# Editing a Minibinder Against Ribonuclease T1

The target was ribonuclease T1 from Glomerellales.

Target sequence: MHLGAAIIAALSLTGYAFPRQRPGYVRMLPRANDTEISCGQTEYTLTEVRSAADAACQHVEDGTTAGSSSYPHTYRNQEGFDFNGVEGPFVEFPMKTSGVYKGGKPGADRVIINEKCVLAGQITHTGANGNAFVGCEGTS

Starting binder sequence: QKTDLERAKELLEKLEYLFDKGVKEADKYIERAYFTLWLVDEEDNPEKKKEIYEKEIKFLEEKIKELEKKLQ

Every structure and binding outcome described here comes from computation, and none was measured.

## Trial 1: Asp41Asn

Asp41, in the binder's second helix, rested against the target's Pro106. Replacing it with asparagine made predicted binding much weaker than that of the starting design, which remained the incumbent, the best design so far. The variant had no reliable docked position. Since asparagine keeps the shape of aspartate but lacks its charge, the negative charge may have mattered, perhaps because the target's Lys105 adjoins Pro106.

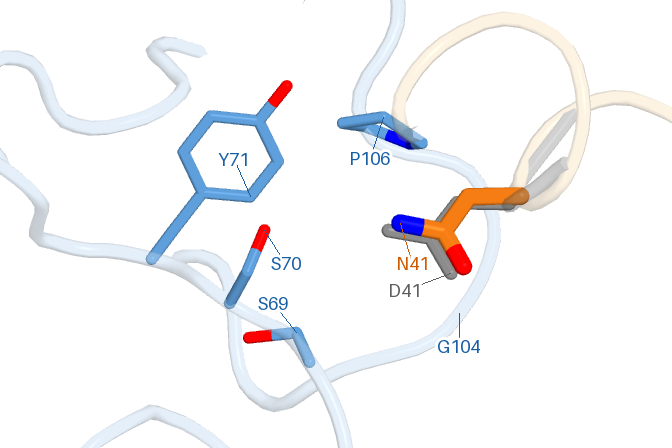
Asp41Asn near the target's Ser70, Tyr71 and Pro106, with the old side chain gray, the new one orange and target residues blue. Only one of the repeated predictions is pictured each time, with dashes for its possible hydrogen bonds; the description keeps to bonds found in a majority of the models.

## Trial 2: Asp4Tyr, Glu31Gln, Trp38Asp and Glu42Trp

Binder Asp4 had no consistent target contact, and Glu31 lay against the target's Gln78. Trp38 covered target Pro106, Gly107, Ala108 and His125, while Glu42 met Lys105 and Pro106; both hydrogen-bonded to the Gly107 backbone. Computed binding went down sharply, and the set was discarded. No dependable complex emerged. Disrupting the contacts around Gly107 was a plausible cause, but simultaneous edits cannot be judged separately.

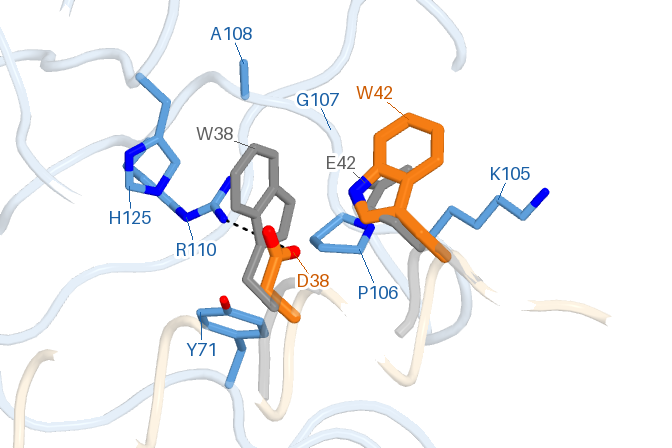
Trp38Asp and Glu42Trp beside the target's Lys105, Pro106, Gly107 and His125.

## Trial 3: Leu37Met

Leu37, on the second helix, only grazed the target's Ser70. Methionine was predicted to be tolerated, with no clear gain, so the incumbent stayed. The new side chain grazed Ser70 too, suggesting that one hydrophobic residue served as well as the other at this margin of the interface.

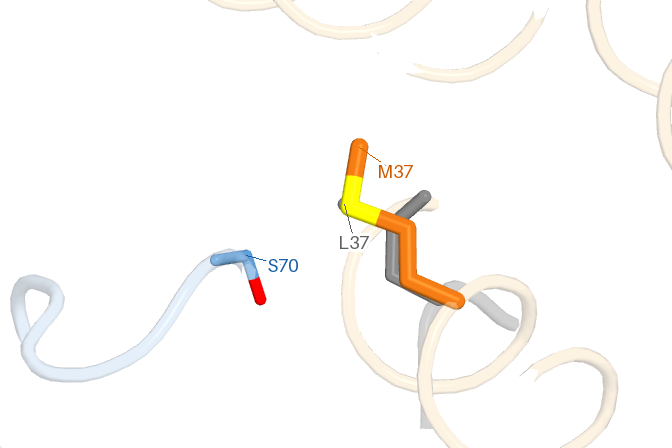
Leu37Met next to the target's Ser70.

## Trial 4: Glu31Gln

This edit swapped a carboxylate for an amide where the second helix leaned on the target's Gln78. Predicted binding was much stronger, and the variant became the incumbent. Gln31 kept that contact, reached target Phe133, and hydrogen-bonded to Glu79 and the Asn131 backbone. Binder Phe19 also settled against the target's Arg76. Glutamate had probably been repelled by Glu79, whereas a neutral amide can donate hydrogen bonds to carboxylates and backbone carbonyls.

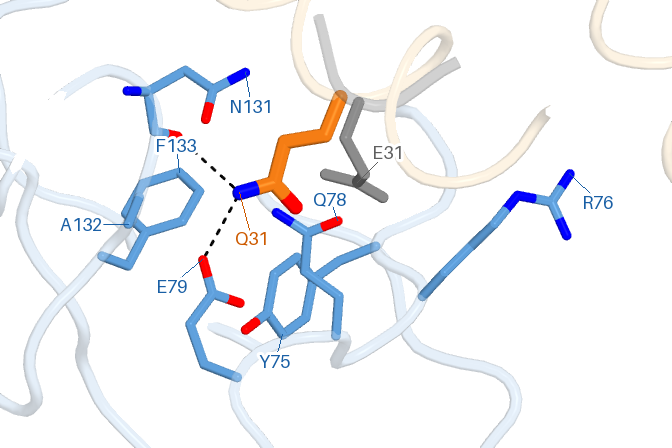
Glu31Gln among the target's Gln78, Glu79, Asn131 and Phe133.

## Trial 5: Glu16Tyr

Glu16, in the binder's first helix, formed a salt bridge with the target's Arg76. Tyrosine in its place was predicted to weaken binding and was not kept. The ring merely brushed target Thr74 and Arg76, apparently a poor return for the lost charge pair.

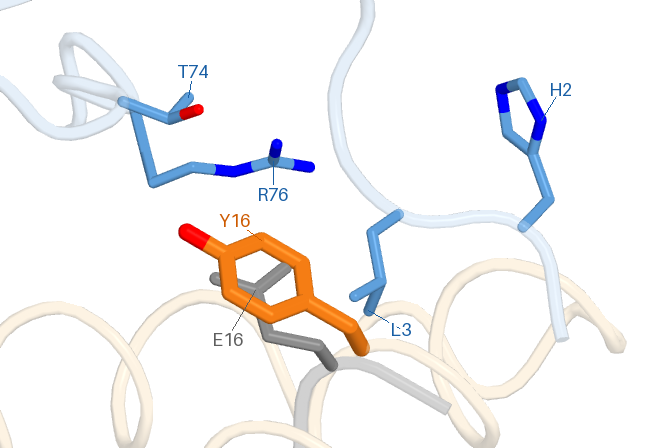
Glu16Tyr near the target's Thr74 and Arg76.

## Trial 6: Glu42Asp

Binder Glu42 lay along the target's Lys105 and Pro106 and hydrogen-bonded to the Gly107 backbone. Shortening it to aspartate had a strongly negative predicted effect, leaving the incumbent in place. The variant could not be docked with confidence. Because the charge was preserved, reach was the likely problem: one methylene fewer may have left the carboxylate short of Gly107.

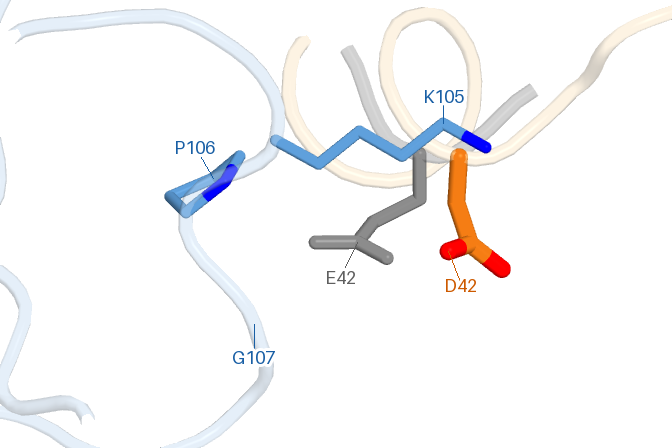
Glu42Asp beside the target's Lys105, Pro106 and Gly107.

## Trial 7: Phe19Leu

Phe19 of the first helix rested on the target's Arg76. With leucine there, computed binding was essentially unchanged, and the edit was not adopted. Leu19 lay against Arg76 as well, so this contact did not seem to need an aromatic ring.

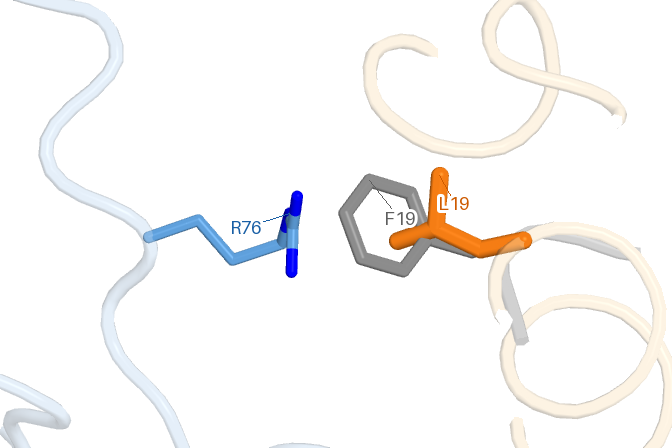
Phe19Leu next to the target's Arg76.

## Trial 8: Gln31Asp, Ala33Leu, Thr36Ala and Trp38Asp

All these edits fell in the second helix. Ala33 and Thr36 had no lasting target contacts, but Gln31 hydrogen-bonded to the target's Glu79 and Asn131, and Trp38 spanned Pro106 to Ala108 and His125. The combination was predicted to be severely damaging and was dropped. No credible binding arrangement remained. An acid near Glu79 and the loss of a large ring were both plausible causes, though neither was isolated.

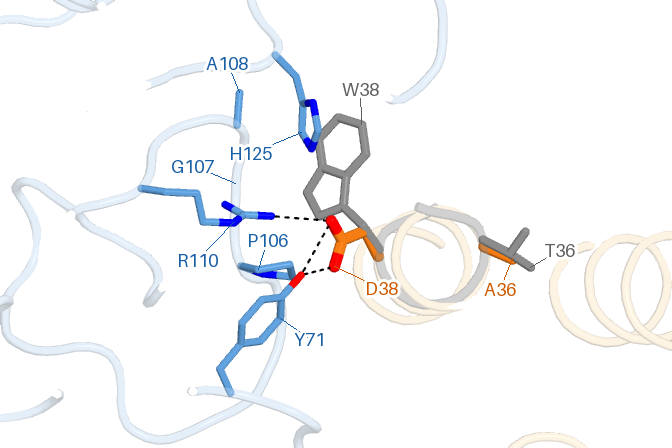
Trp38Asp and Thr36Ala, shown with the target's Tyr71, Pro106, Ala108 and His125.

## Trial 9: Tyr34Asp

Tyr34, midway along the second helix, sat against the target's Ser70 and His73. Aspartate made predicted binding far weaker, so tyrosine stayed. The variant's placement on the target was uncertain. A short, charged side chain probably could not cover the same surface, and burying it would mean shedding tightly held water.

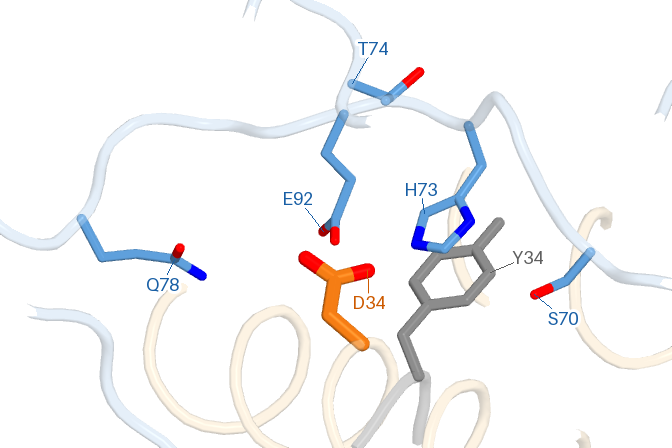
Tyr34Asp near the target's Ser70, His73 and Thr74.

## Trial 10: Phe19Asn, Asp27Glu, Ile30Met and Glu42Ile

Binder Phe19 and Asp27 both lay against the target's Arg76, Asp27 through a salt bridge, and Ile30 touched it lightly. Glu42 held the Gly107 backbone. Together the edits drove computed binding steeply down and were rejected. No trustworthy complex was obtained. Isoleucine cannot make glutamate's side-chain hydrogen bond, but the changes around Arg76 could also have contributed.

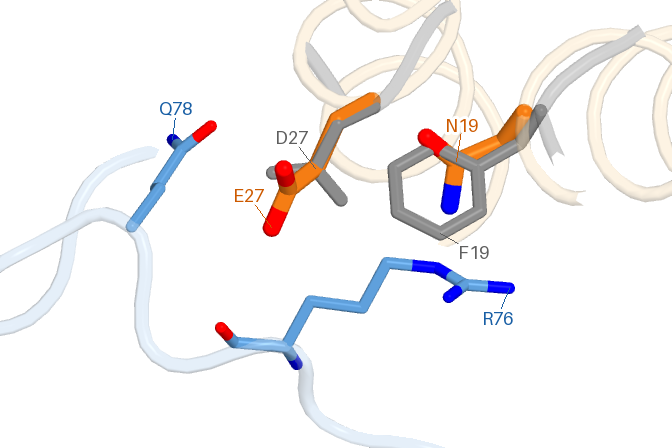
Asp27Glu and Phe19Asn near the target's Arg76 and Gln78, with the variant laid onto the earlier design's pose.

## Trial 11: Lys28Leu, Gln31Leu, Phe35Met and Asp41Trp

Along the second helix, Lys28 skimmed the target's Gln78 and Asn131, and Gln31 hydrogen-bonded to Glu79 and Asn131. Phe35 covered target His125, Gly130 and Asn131, and Asp41 met Pro106. These hydrophobic replacements were predicted to weaken binding greatly, and the incumbent stood. The variant found no well-defined position. Losing the amide at 31 or the charge at 41 could account for this, although no single edit could be blamed.

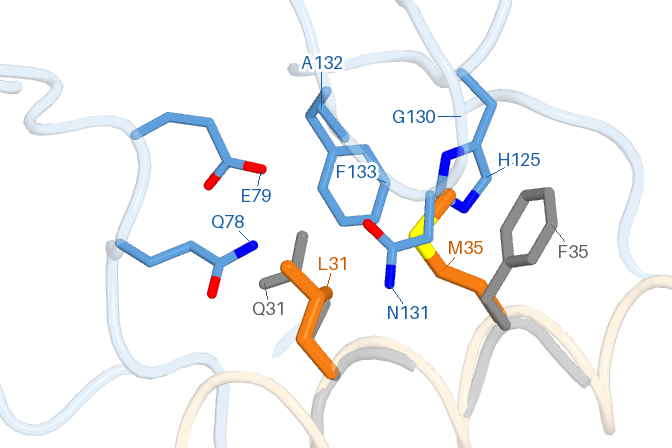
Gln31Leu and Phe35Met near the target's Glu79, His125 and Asn131, with the variant laid onto the earlier design's pose.

## Trial 12: Phe35Asn

This edit put a small amide in place of the binder ring that lay over the target's His125, Gly130 and Asn131. The predicted effect was positive, giving a new incumbent. Asn35 nestled against Asn131 and hydrogen-bonded to its backbone. Binder Gln31 traded its own bond to Asn131 for one to the Arg76 backbone and reached Tyr75, while Lys28 closed on the target's Gln78. Binder Phe19 loosened from Arg76, and Trp38 lay less closely on Gly107. The gain may have come from this wider rearrangement as much as from the new bond.

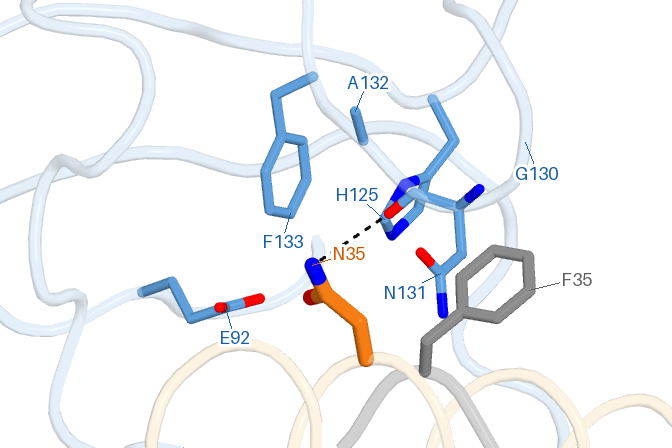
Phe35Asn beside the target's His125, Gly130 and Asn131.

## Trial 13: Trp38Tyr

Binder Trp38 now touched the target's Pro106, His125 and Asn131 and still hydrogen-bonded to the Gly107 backbone. Computed binding fell a long way with tyrosine, and the edit was set aside. Tyr38 retained only Pro106 and His125. Binder Gln31 also lost its bond to the target's Arg76, and Tyr34 its contact with Thr74. In this sequence, the smaller ring seemed to unsettle the seating of the helix.

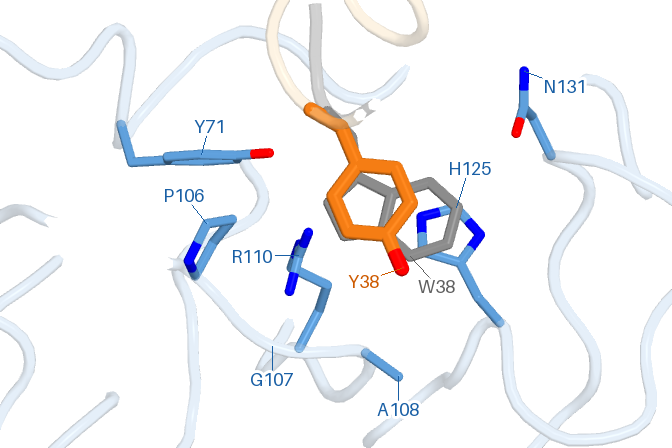
Trp38Tyr among the target's Pro106, Gly107, His125 and Asn131.

## Trial 14: Glu42Leu

Binder Glu42 lay against the target's Pro106 and kept its hydrogen bond to the Gly107 backbone. Leucine was predicted to be highly damaging and was not retained. No convincing docked structure resulted. Hydrophobic bulk beside the proline apparently could not replace a well-placed hydrogen-bond acceptor.

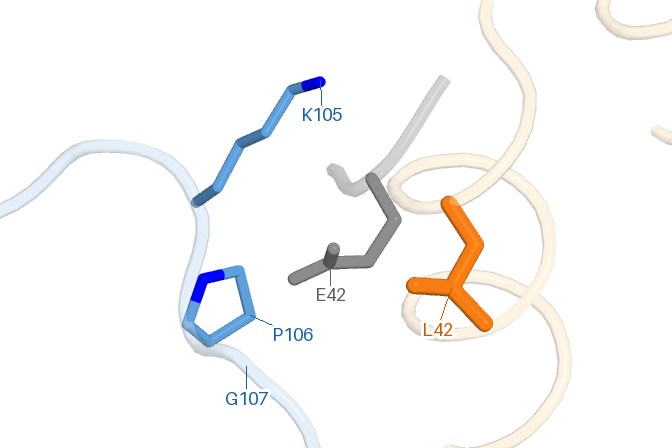
Glu42Leu near the target's Lys105, Pro106 and Gly107.

## Trial 15: Leu18Ile, Phe19Ala, Trp38Tyr and Asn45Asp

Neither Leu18 in the first helix nor Asn45 in the loop after the second had a consistent target contact. Phe19 only skimmed the target's Arg76, while Trp38 engaged Pro106, Gly107, His125 and Asn131. Predicted binding was stronger, and the whole set passed into the new incumbent.

Tyr38 lay on target Pro106, Ala108 and His125, Ala19 still skimmed Arg76, and Ile18 and Asp45 made no steady contact. Binder Glu42 regained the target's Lys105, while Asp27 lost a hydrogen bond to Gln78. Since Trp38Tyr alone had fared badly, its companions evidently mattered, but the contacts did not reveal which or how.

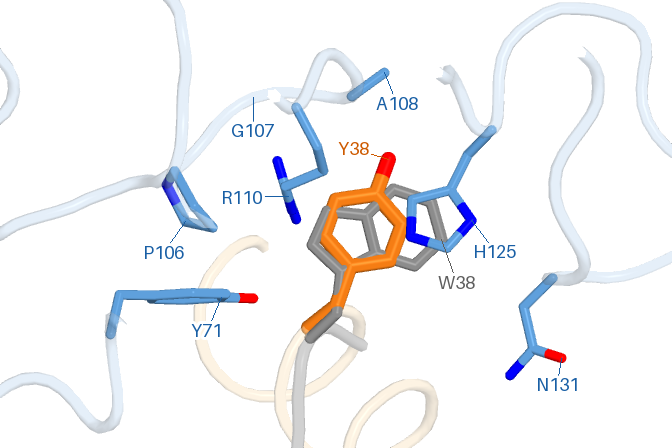
Trp38Tyr, one of this trial's edits, among the target's Pro106, Ala108 and His125.

## Trial 16: Asp41Tyr

Binder Asp41 still rested on the target's Pro106. Introducing tyrosine lowered computed binding drastically, so aspartate stayed. The complex was no longer reliably defined. Aromatic rings often stack well on proline, but this result, like those with asparagine and tryptophan, was consistent with a need for a compact, negatively charged residue.

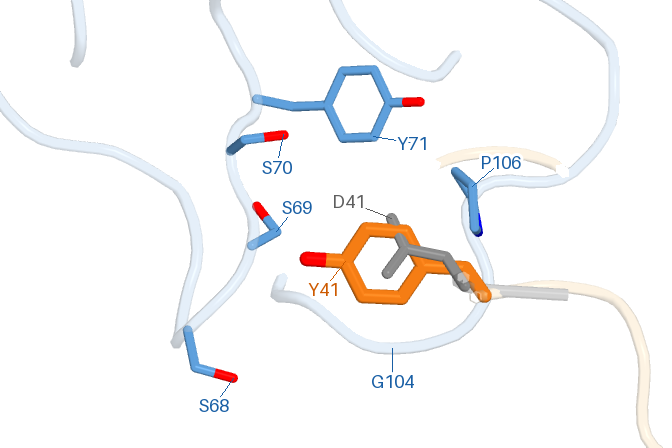
Asp41Tyr near the target's Ser69, Ser70, Tyr71 and Pro106.

## Trial 17: Glu42Leu

This edit was repeated in the newer incumbent, where Glu42 contacted the target's Lys105, Pro106 and Gly107 backbone. Predicted binding was again much weaker, and glutamate was kept. This time the binder docked, but Leu42 had no stable target contact, and binder Tyr34 slipped off the target's Thr74. Glutamate thus appeared to tether this end of the helix.

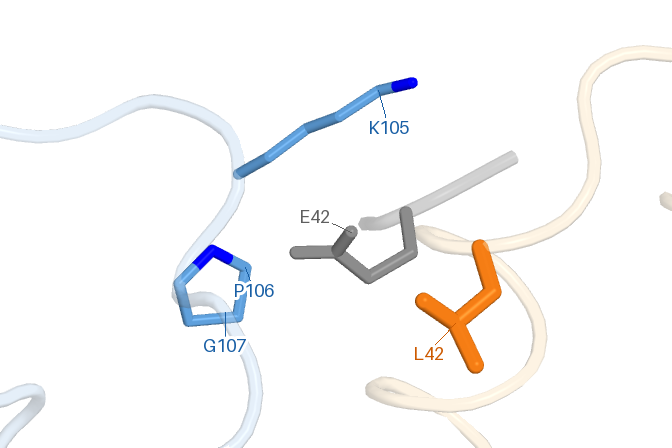
Glu42Leu in the newer background, beside the target's Lys105, Pro106 and Gly107.

## Trial 18: Asn35Tyr

Binder Asn35 touched the target's Asn131 and hydrogen-bonded to its backbone. The predicted effect of tyrosine was neutral, and the incumbent was unchanged. Tyr35 covered target His125, Gly130 and Asn131, as phenylalanine once had. Binder Gln31 swung back from Tyr75 and Arg76 to Asn131 and Phe133, Lys28 left the target's Gln78, and Asp20 gained a salt bridge to Arg76. The two arrangements seemed to offer comparable benefits.

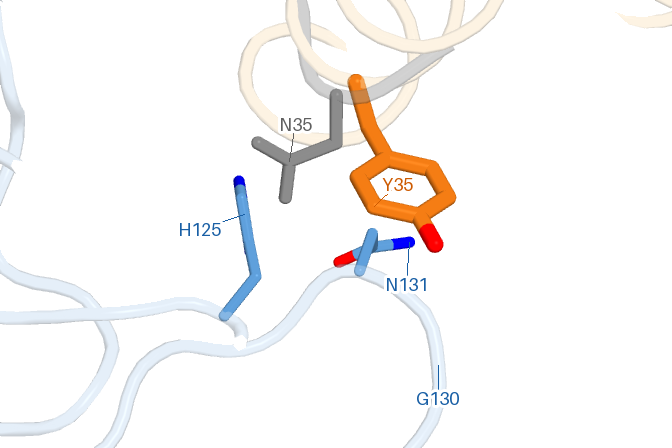
Asn35Tyr near the target's His125, Gly130 and Asn131, with the old binder laid onto the new pose.

## Trial 19: Tyr38Asn

Binder Tyr38 spanned the target's Pro106, Ala108 and His125. Asparagine was predicted to weaken binding severely and was rejected. The variant had no dependable position on the target, probably because a small polar side chain could not fill the space that either aromatic ring had occupied.

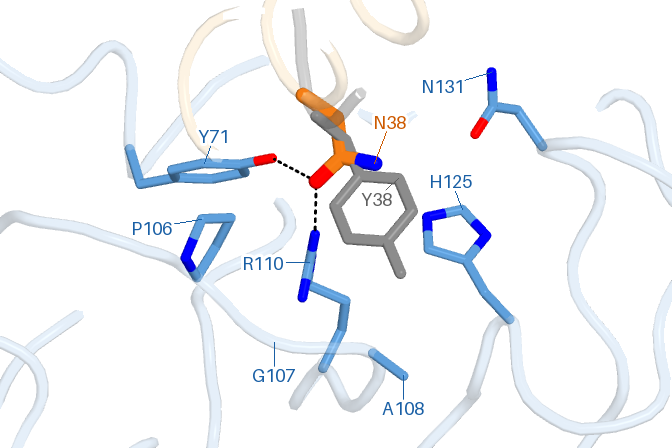
Tyr38Asn among the target's Pro106, Ala108 and His125.

## What the predictions favor

The best design was the incumbent from Trial 15, carrying Leu18Ile, Phe19Ala, Glu31Gln, Phe35Asn, Trp38Tyr and Asn45Asp. Its predicted binding was much stronger than that of the start, and its interface was modelled with confidence.

Final binder sequence: QKTDLERAKELLEKLEYIADKGVKEADKYIQRAYNTLYLVDEEDDPEKKKEIYEKEIKFLEEKIKELEKKLQ

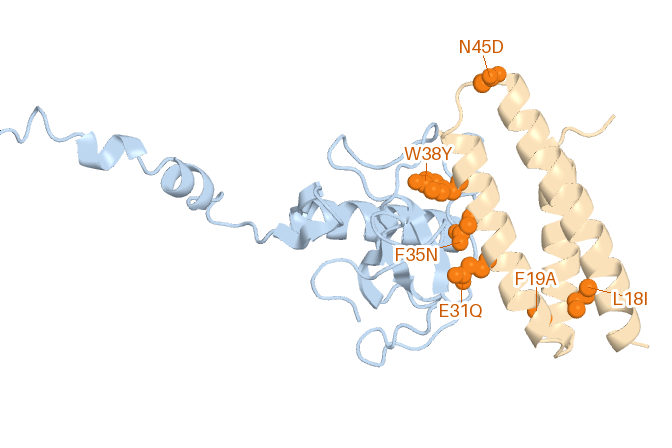
The final complex, with the target pale blue, the binder pale orange and side chains that differ from the start as orange spheres.

The binder's second helix carried the interface, lying across target loops. At position 31 the predictions favored a neutral amide, which in the final design hydrogen-bonded to the target's Glu79 and the backbone of Arg76, Asn77 and Gln78. They favored aromatic rings at 34, against His73 and Thr74, and at 38, against Pro106, Ala108 and His125, although tyrosine succeeded tryptophan there only alongside other edits. Aspartate was preferred at 41, beside Pro106, and glutamate at 42, where it reached the Gly107 backbone.

Binder Asp27 and Asp44 paired with the target's Arg76 and Lys105, and Lys28 and Ile30 rested on Gln78 and Arg76, but none was tested alone. Position 35 accepted asparagine or tyrosine, and positions 19 and 37 tolerated hydrophobic swaps.

The predictions argued against an acid facing the target's Glu79, small polar residues at binder positions 34 and 38, trading Glu16 for tyrosine, neutralizing Asp41, and shortening Glu42 or making it hydrophobic.